Biochemist: The target is Actin-related protein 2/3 complex subunit: MAYHSFLLEPISCHSWNKDRTQLAICPNNHEVHIYKKAGEKWNKVHELKEHNGQVTGIDWAPDSNRIVTCGTDRNAYVWTLKGNVWKPTLVILRINRAARCVKWSPKENKFAVGSGSRVISICYFEQENDWWVCKHIKKPIRSTVLSLDWHPNNVLLAAGACDFKCRIFSAYIKEVEERPSPTPWGSKMPFGELMFESSSSCGWVHSICFSESGNRVAWVGHDSTVCLWDANKKTAVASLSVETLPFLAVTFITENSLVAAGHDCYPMLFTYDESQGSLTFGGKLDVPKQSSQRGLTARERFQNLDKKASTETNNVTLETLHKNSISQISVIAGGKAKCTQFCTTGMDGGLSIWDIKSLESALKDLKIK

The starting minibinder is: MFERVRRYHEFVGRKLEEILRMPPEDARSLLRGYREYFEMFLEFYGNDPRIRRLYEEALRRFGR

In silico complex, binder last:
Amino acid sequence: MAYHSFLLEPISCHSWNKDRTQLAICPNNHEVHIYKKAGEKWNKVHELKEHNGQVTGIDWAPDSNRIVTCGTDRNAYVWTLKGNVWKPTLVILRINRAARCVKWSPKENKFAVGSGSRVISICYFEQENDWWVCKHIKKPIRSTVLSLDWHPNNVLLAAGACDFKCRIFSAYIKEVEERPSPTPWGSKMPFGELMFESSSSCGWVHSICFSESGNRVAWVGHDSTVCLWDANKKTAVASLSVETLPFLAVTFITENSLVAAGHDCYPMLFTYDESQGSLTFGGKLDVPKQSSQRGLTARERFQNLDKKASTETNNVTLETLHKNSISQISVIAGGKAKCTQFCTTGMDGGLSIWDIKSLESALKDLKIK
Amino acid sequence: MFERVRRYHEFVGRKLEEILRMPPEDARSLLRGYREYFEMFLEFYGNDPRIRRLYEEALRRFGR
């Protein structure tokens, strides 16, 4: 396991290139910084400076090597590497509120942007006119779309929103793709079709993720729940309420296992029992701190000193690798069916790489699968 | 159920107090990172008077 501190600033979003040798990070401002690994060091090699507001989403398309960014300035940009310079192309989203998240489709021929405008912007490139075209999915969205994930069929799109709903829509664009084959979610998938809507829950849906197969969707809510729906089972939503603070991010690491993280500053494992249709807690993913060689960041040292000086009885020093909320998780090796490594970033300005095999060796009670 | 609400209130309050005790540059950075979560808290759980006062003070000092 490894912890990296690039700046003392919170990391609002990150995305990896294909071979995981380069990393795009937003240090909680209007810029995107690209780092390249050189031996054991990370060197900043590019700065993407086009947004006039905070960058809220980054997605690096591995095959086409394009980056899409979105921000509070209500813009999206597609960045293309030309020579040694990343060149931006503005994409008109036709929204009147901040963009919150952005994701390339699996075939990288379109991308989706969630926003406070209560729409999802689906953008595709029109070759004949050499520009990006944007279409909206609007009904029945009633609030900000915080999270998006594409189904492997390149058509279905999961969305988590502040109106408490996990939804799956068709984002089929006939101009750039052929009609999709039937799925357990449904067979007719015209653009904008609502394929699934979760029952009411007591909180905003912060994060949503399809399984690798696309037959399951999981989400986490502001009410500290973890939920899963299996399209093949057509059973009730599997839901587990936990006594932790809310999770902000979730991903599958196998078809039956989820990792979620949030304000408690460590990831937690959850396991789906297919036969019973239920979720159970599978373990806390934490790294022993007793002999850390990385030491503390300057911010962490200063925070600990200040807490101890005059209010020690009221100050709690976190024993976790991350010292502030984890806001994003990415799978970096093995995919969502057999994840071997995943990455977390958070408000402590840190990036952690978690190795599943190392975790299983260090944490004997883990229940993966 | 009330335990999760109480824990979240305590978390938000502690984080705001932490920001108010930090050096200005660190406080501005952390407040910027958490700002949306604080606004979500106030919207979701109503306007808790103590949390509202702490947040307004943090914004006044560090929110620009």
């Amino acid at each position: 396991m490894a912890y990296h501190s690039f700046l003392l600033e919170p990391i609002s979003c990150h995305s990896w290139n294909k071979d995981r040798t380069q990393l795009a990070i937003c240090p909680n401002n209007h810029e995107v910084h690209i780092y390249k690994k050189a031996g054991e060091k990370w060197n900043k090699v590019h700065e993407l400076k086009e947004h006039n507001g905070q960058v809220t989403g980054i997605d690096w398309a591995p095959d086409s090597n394009r980056i899409v960014t979105c921000g509070t300035d209500r813009n999206a940009y597609v960045w293309t590497l030309k020579g040694n310079v990343w060149k931006p192309t503005l994409v008109i989203l036709r929204i009147n509120r901040a963009a919150r998240c952005v994701k390339w489709s699996p075939k990288e021929n379109k991308f989706a942007v969630g926003s406070g405008s209560r729409v999802i912007s689906i953008c595709y490139f029109e070759q004949e006119n050499d520009w990006w075209v944007c279409k909206h999915i609007k009904k029945p969205i009633r609030s900000t779309v915080l999270s998006l994930d594409w189904h492997p069929n390149n058509v279905l799109l999961a969305a988590g929103a502040c109106d408490f709903k996990c939804r799956i829509f068709s984002a089929y664009i006939k101009e750039v793709e052929e009609r999709p084959s039937p799925t357990p979610w449904g067979s007719k998938m015209p653009f904008g079709e609502l394929m699934f809507e979760s029952s009411s829950s007591c909180g905003w849906v912060h994060s949503i993720c399809f399984s690798e197969s696309g037959n399951r969707v999981a989400w986490v809510g502001h009410d500290s729940t973890v939920c899963l729906w299996d399209a093949n089972k057509k059973t009730a939503v599997a839901s587990l309420s936990v006594e932790t603070l809310p999770f902000l991010a979730v991903t599958f690491i196998t078809e039956n296992s989820l990792v979620a993280a949030g304000h408690d500053c460590y990831p937690m494992l959850f396991t789906y029992d297919e036969s019973q249709g239920s979720l159970t807690f599978g373990g806390k993913l934490d790294v022993p701190k007793q002999s850390s060689q990385r030491g503390l960041t300057a911010r962490e040292r200063f925070q600990n000193l200040d807490k101890k000086a005059s209010t020690e009885t009221n100050n709690v020093t976190l024993e976790t690798l991350h010292k502030n909320s984890i806001s994003q998780i990415s799978v970096i090796a093995g995919g969502k069916a057999k994840c071997t490594q995943f990455c977390t970033t958070g408000m402590d300005g840190g990036l952690s790489i978690w190795d599943i095999k190392s975790l299983e060796s260090a944490l004997k009670d883990l229940k993966i699968k | 159920m009330f335990e999760r609400v109480r824990r979240y209130h305590e978390f938000v309050g502690r984080k705001l107090e932490e920001i108010l005790r930090m050096p200005p540059e660190d406080a501005r950075s952390l407040l910027r990172g958490y700002r949306e979560y604080f606004e979500m808290f106030l919207e979701f759980y109503g306007n808790d008077p103590r949390i509202r006062r702490l947040y307004e003070e943090a914004l006044r000092r560090f929110g620009r």

Structural biologist: All structures and binding outcomes here are computed predictions, not measurements.

Biochemist: What does Arg4Met/Arg7Leu/Tyr37Phe do to the binder?

Structural biologist: Predicted affinity is lower. Both arginines, on helix 1, give up hydrogen bonds to the target's backbone, at Asp223 and Glu243, which hydrocarbon-rich replacements cannot supply. On helix 2, Phe37 loses the tyrosine's packing against target Leu248, His263 and Met347. The start remains the working design.

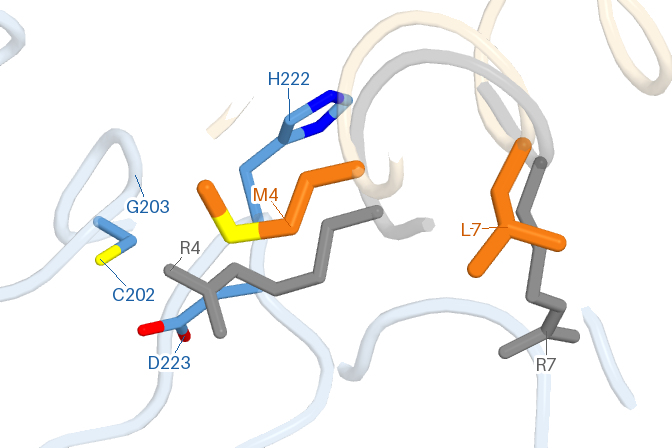
Arg4Met/Arg7Leu near target His222 and Asp223, with the old binder overlaid on the new pose: old side chains gray, new orange, target blue. Dashes in these pictures mark polar contacts in a single prediction; the text goes by what most predictions agree on, which may be fewer bonds.

Biochemist: And Ser29Thr/Gly33Ala/Tyr34His?

Structural biologist: Computed binding goes down sharply, and the model cannot place the binder reliably. Ser29 normally hydrogen-bonds to target Glu9, while Tyr34 hydrogen-bonds to target Asn324 and Ser325 and rests against Met347. Histidine may be too short for that job, though these helix 2 changes cannot be separated.

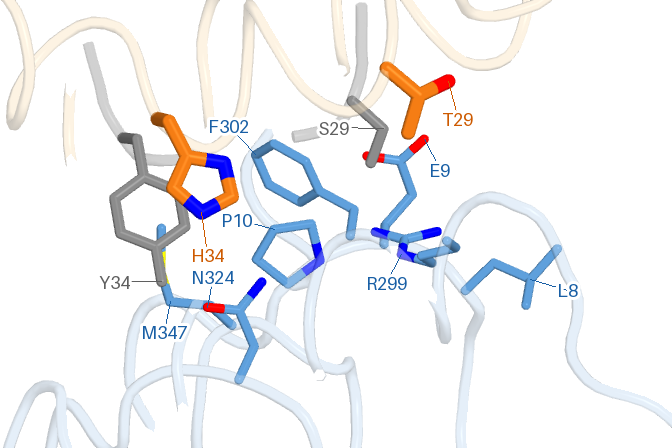
Tyr34His and Ser29Thr with target Glu9, Asn324 and Met347.

Biochemist: What about Arg4Gln/Asp26Glu/Leu30Tyr?

Structural biologist: It is predicted to be damaging. Gln4 only grazes target Asp223, losing the backbone hydrogen bond, and positions 26 and 30 offer little contact. Binder Tyr8 and Tyr37 gain contacts with target His222, but Tyr34 loosens its hold on target Ser325.

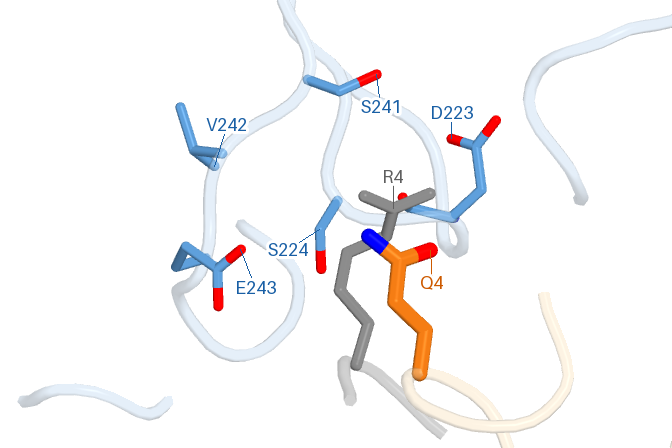
Arg4Gln beside target Asp223, Ser224 and Val242.

Biochemist: How does Phe11Tyr/Glu18Tyr/Tyr45Trp fare?

Structural biologist: It is much less likely to bind, by the model, and has no dependable pose. Of the original residues, only Phe11 is well engaged, against target Leu245 and His263. An added hydroxyl may suit that spot poorly.

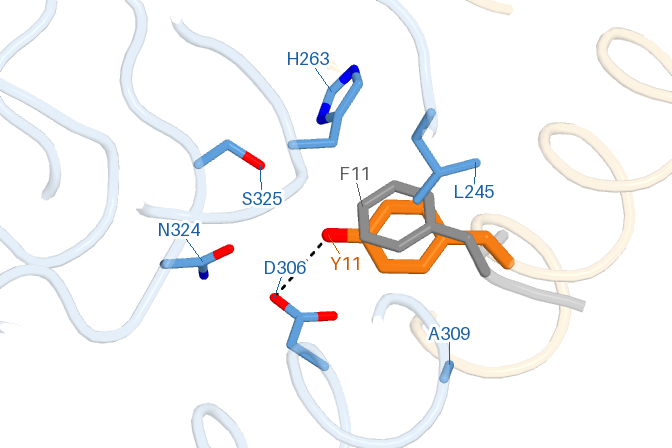
Phe11Tyr with target Leu245 and His263.

Biochemist: And Phe11Val/Ser29Leu/Tyr37Trp?

Structural biologist: Predicted affinity is far lower, with the placement uncertain. Valine offers less packing surface than Phe11, leucine cannot hydrogen-bond to target Glu9, and tryptophan may crowd the space beside target His263.

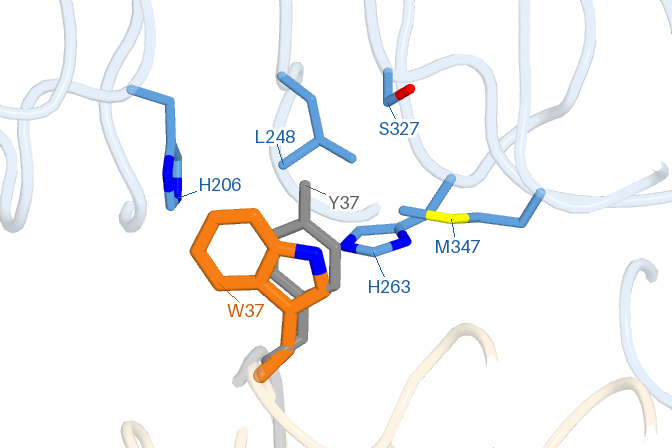
Tyr37Trp among target Leu248, His263 and Met347.

Biochemist: What comes of Glu10Ala/Tyr37Thr/Phe44Tyr?

Structural biologist: Computed binding goes up, and this becomes the working design. Tyr44, on helix 2, keeps the phenylalanine's packing on target Phe164 and Trp204 and extends it to Gly203 and His222. The smaller Thr37 retains only target His263, and position 10 makes no lasting contact either way. Broader aromatic packing plausibly helps, but no change is tested alone.

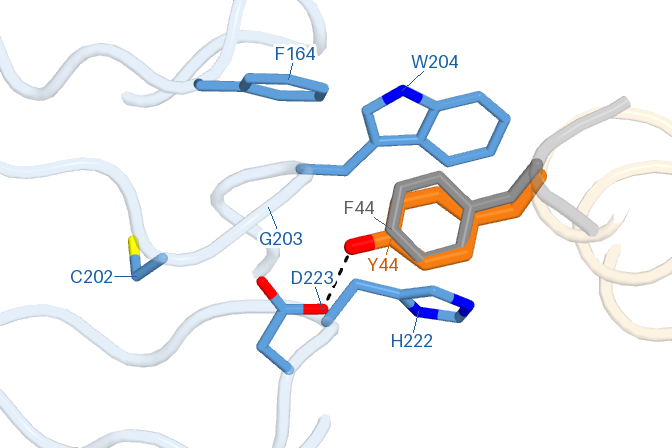
Phe44Tyr with target Phe164, Gly203, Trp204 and His222.

Biochemist: From there, what does Arg4Leu/Arg7Gln/Ser29Gln do?

Structural biologist: It is predicted to be severely damaging, leaving no trustworthy pose. In the working design, the arginines add salt bridges to their backbone hydrogen bonds, Arg4 with target Glu243 and Arg7 with target Asp264. Neutral replacements cannot pair with those acids, and the longer Gln29 may misalign with target Glu9.

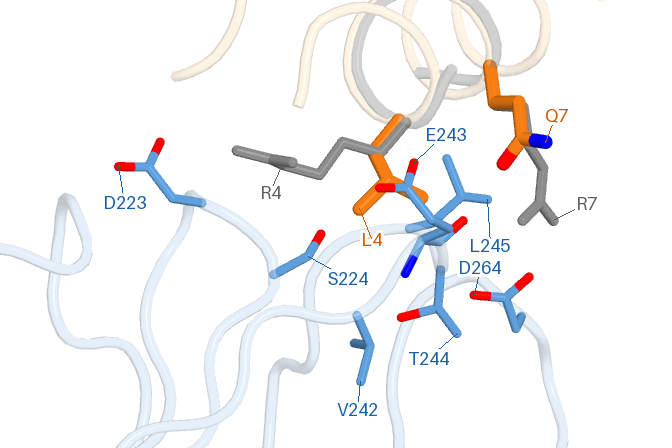
Arg4Leu/Arg7Gln overlaid on the earlier pose, near target Asp223, Glu243 and Asp264.

Biochemist: And Glu36Ile/Met40Tyr/Glu43Phe, on helix 2?

Structural biologist: Predicted affinity is much lower. Ile36 touches target Arg100 but cannot keep the glutamate's salt bridge. Tyr40 trades target Trp204 and His206 for Leu146 and Cys162, and Phe43 loses Trp204 too. The salt bridges from binder Arg4 and Arg7 also disappear. Extra hydrophobic bulk apparently does not compensate.

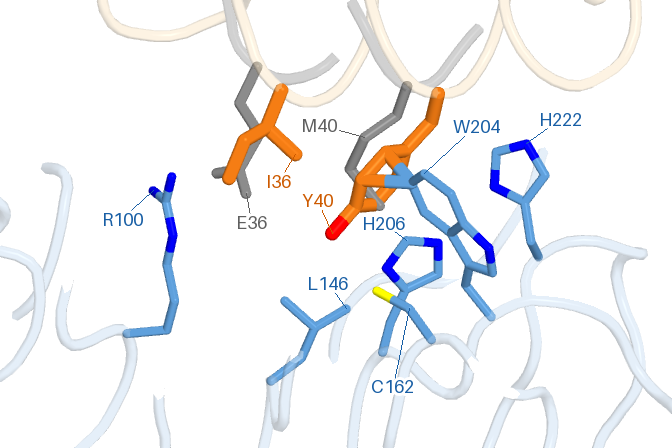
Met40Tyr and Glu36Ile with target Arg100, Leu146, Trp204 and His206.

Biochemist: How about Glu3Ala/Lys15Asn/Glu25Tyr?

Structural biologist: Computed binding drops steeply, and the model settles on no clear arrangement. The two glutamates contribute little direct contact, whereas Lys15, on helix 1, hydrogen-bonds to target Asn324. Asparagine may not reach that far.

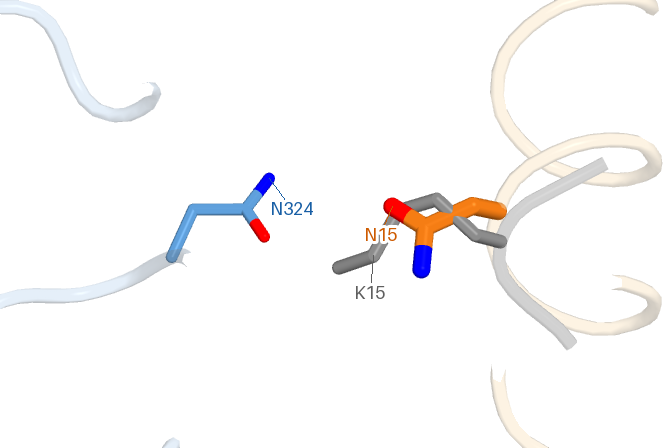
Lys15Asn and target Asn324.

Biochemist: What happens with Tyr34His/Met40Arg/Glu43Arg?

Structural biologist: The binder is far less likely to bind, by the model, and its position is unresolved. Besides replacing Tyr34, this swaps two residues lying against target Trp204 for arginines. Their positive charge may be unwelcome on the same helix face that meets target Arg100.

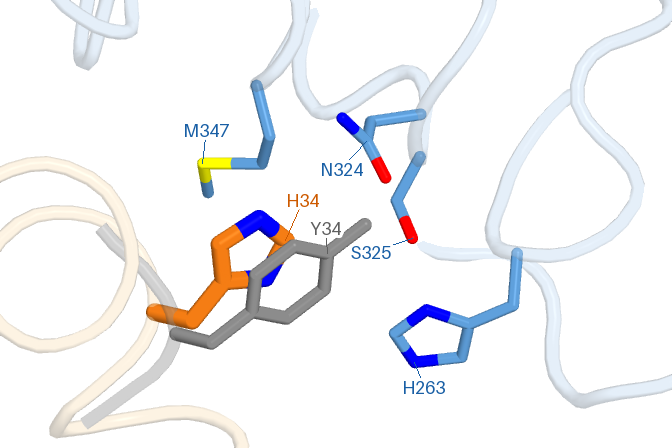
Tyr34His overlaid on the earlier pose, with target Asn324, Ser325 and Met347.

Biochemist: And Phe11Glu/Lys15Asn/Asp26Glu?

Structural biologist: Predicted affinity is again far lower, without a credible pose. Glu11 puts a charge where a ring meets target Leu245, and position 15 is shortened again. Asp26 forms a salt bridge with target Arg299 in the working design, which a longer acid might disturb.

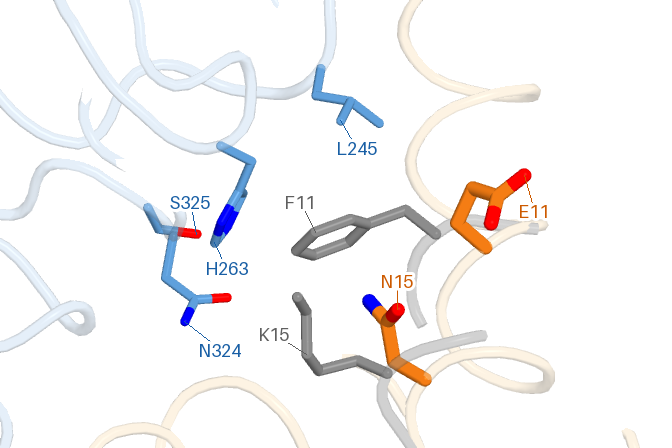
Phe11Glu/Lys15Asn overlaid on the earlier pose, near target Leu245, His263 and Asn324.

Biochemist: What about Phe2Ser/His9Ala/Gly33Ala?

Structural biologist: It is predicted to be advantageous, and becomes the working design. Gly33 only brushes the target, but alanine's methyl group nestles against target Pro10 and Met347, and alanine generally stabilizes helices. Binder Ser29 gains a backbone hydrogen bond to target Asn28, although the Arg4 and Arg7 salt bridges to target Glu243 and Asp264 go. Positions 2 and 9 stay disengaged, so Ala33 is the likeliest contributor. Its presence here also points toward the other changes in the second trial.

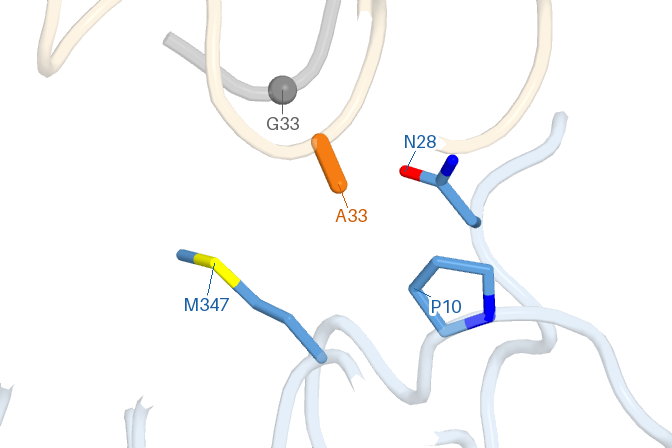
Gly33Ala with target Pro10, Asn28 and Met347.

Biochemist: What does Glu3Arg/Ala33Gly/Tyr44Phe do to that design?

Structural biologist: Computed binding goes down. Gly33 gives up the packing on target Pro10 and Met347, and Phe44 keeps target Phe164 and His222 but loses Gly203 and Trp204. Position 3 has no stable contact. That supports the Ala33 and Tyr44 pair without dividing the credit.

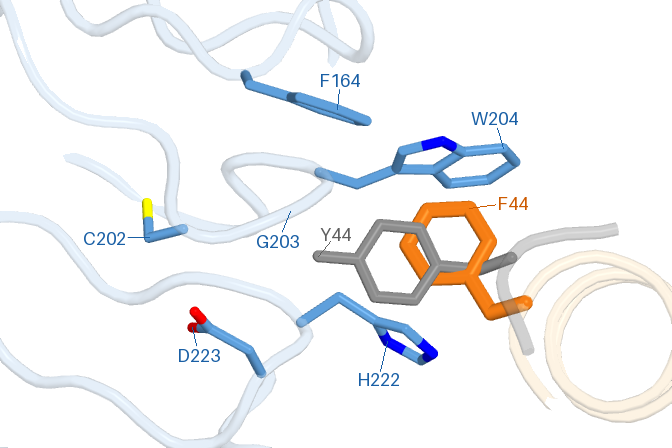
Tyr44Phe with target Phe164, Gly203, Trp204 and His222.

Biochemist: And Arg14Ala/Leu31Phe/Phe41Leu?

Structural biologist: Predicted affinity is much lower, which the contacts do not explain: only a faint touch between binder Phe41 and target His222 is lost. Packing between the binder's helices could be disturbed, but that is conjecture.

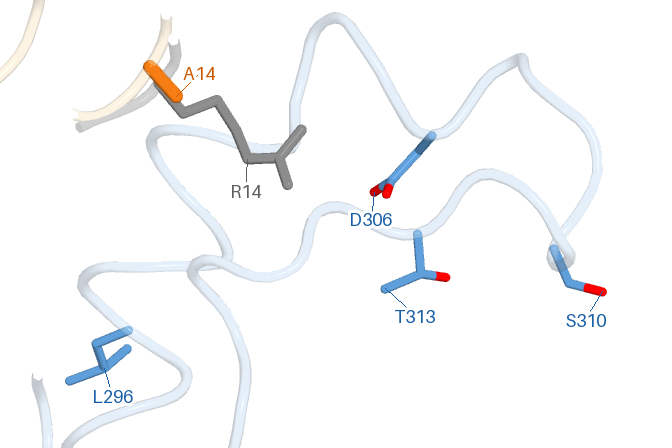
Arg14Ala with target Leu296, Asp306, Ser310 and Thr313.

Biochemist: How does Arg6Ala/Ala33Ser/Tyr34His fare?

Structural biologist: It is predicted to be highly damaging, and the binder shifts. His34 still meets target Met347 but loses the hydrogen bonds to Asn324 and Ser325. The more polar Ser33 keeps target Pro10 but loses Met347. Position 6 remains uninvolved.

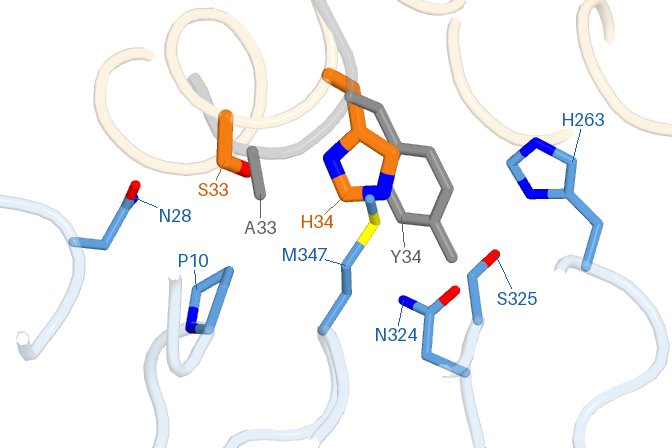
Tyr34His and Ala33Ser with target Pro10, Asn324, Ser325 and Met347.

Biochemist: And Lys15Glu/Ala33Ser/Tyr34Phe?

Structural biologist: Computed binding falls a long way, and no reliable pose emerges. Phe34 lacks the hydroxyl that bonds to target Asn324 and Ser325, while Glu15 reverses the charge of Asn324's other partner. Weakening both links may be costly, though Ser33 could contribute.

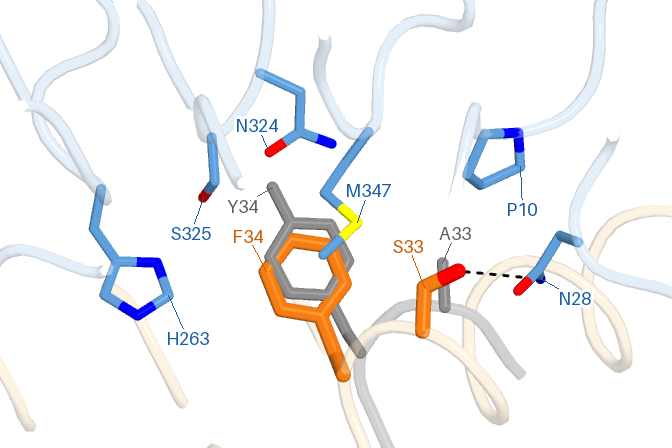
Tyr34Phe and Ala33Ser with target Pro10, Asn324, Ser325 and Met347.

Biochemist: What about Arg4Tyr/Thr37Glu/Tyr45Ser?

Structural biologist: It is less likely to bind, by the model, and the pose moves. New hydrogen bonds form from Tyr4 and binder Tyr8 to target His222, and from Glu37 to target His263. But Arg4's bond to target Asp223 goes, and Ser45 loses the tyrosine's packing and hydrogen bond at His222. The new contacts apparently do not repay those losses.

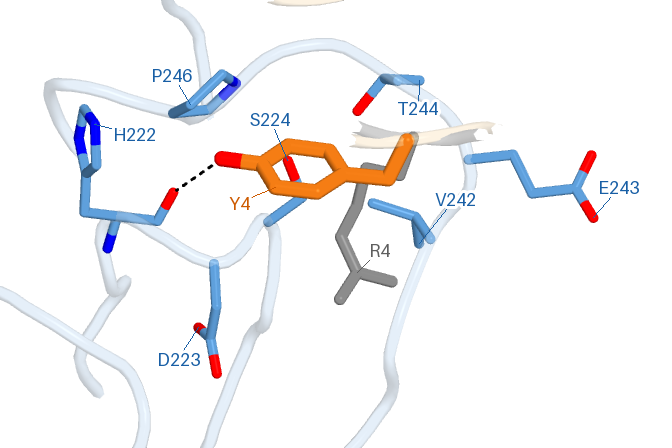
Arg4Tyr with target His222, Asp223, Ser224 and Pro246.

Biochemist: Which design is best overall?

Structural biologist: The one carrying Phe2Ser/His9Ala/Glu10Ala/Gly33Ala/Tyr37Thr/Phe44Tyr, with a confidently modelled interface and predicted affinity far higher than the start's: MSERVRRYAAFVGRKLEEILRMPPEDARSLLRAYRETFEMFLEYYGNDPRIRRLYEEALRRFGR

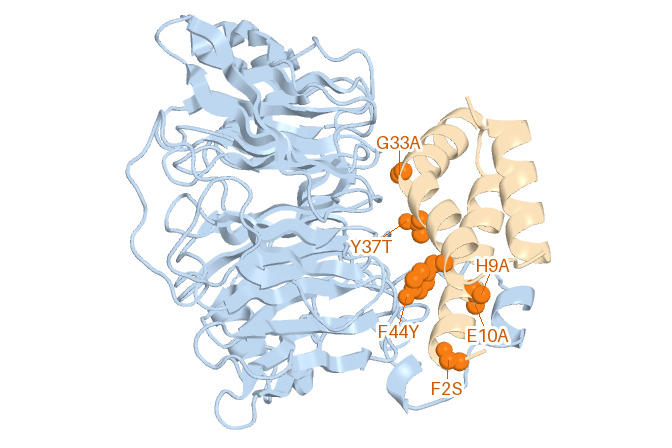
The final complex, with target pale blue, binder pale orange and side chains differing from the start as orange spheres.

Biochemist: So what does this target want from a binder?

Structural biologist: On helix 1, the predictions favor long, positively charged hydrogen-bond donors: Arg4 and Arg7 for target Asp223 and Glu243, and Lys15 for target Asn324. Between them, aromatic Tyr8 and Phe11 cover target Leu245 and His263.

On helix 2, they favor small residues at 29, 33 and 37: serine for target Glu9, alanine for Pro10 and Met347, and threonine for His263. Tyr34 supplies a ring and hydroxyl for target Asn324 and Ser325, and acidic Glu36 pairs with target Arg100. Flexible, nonpolar Met40 and aromatic Tyr44 cover target Trp204, and join Tyr45 at His222.

They disfavor neutralizing those arginines, replacing Phe11, Lys15 or Tyr34, and putting a ring or charge at 40. Even positions with little target contact may not be free to vary. Because the changes come in groups, each single-position preference remains an inference.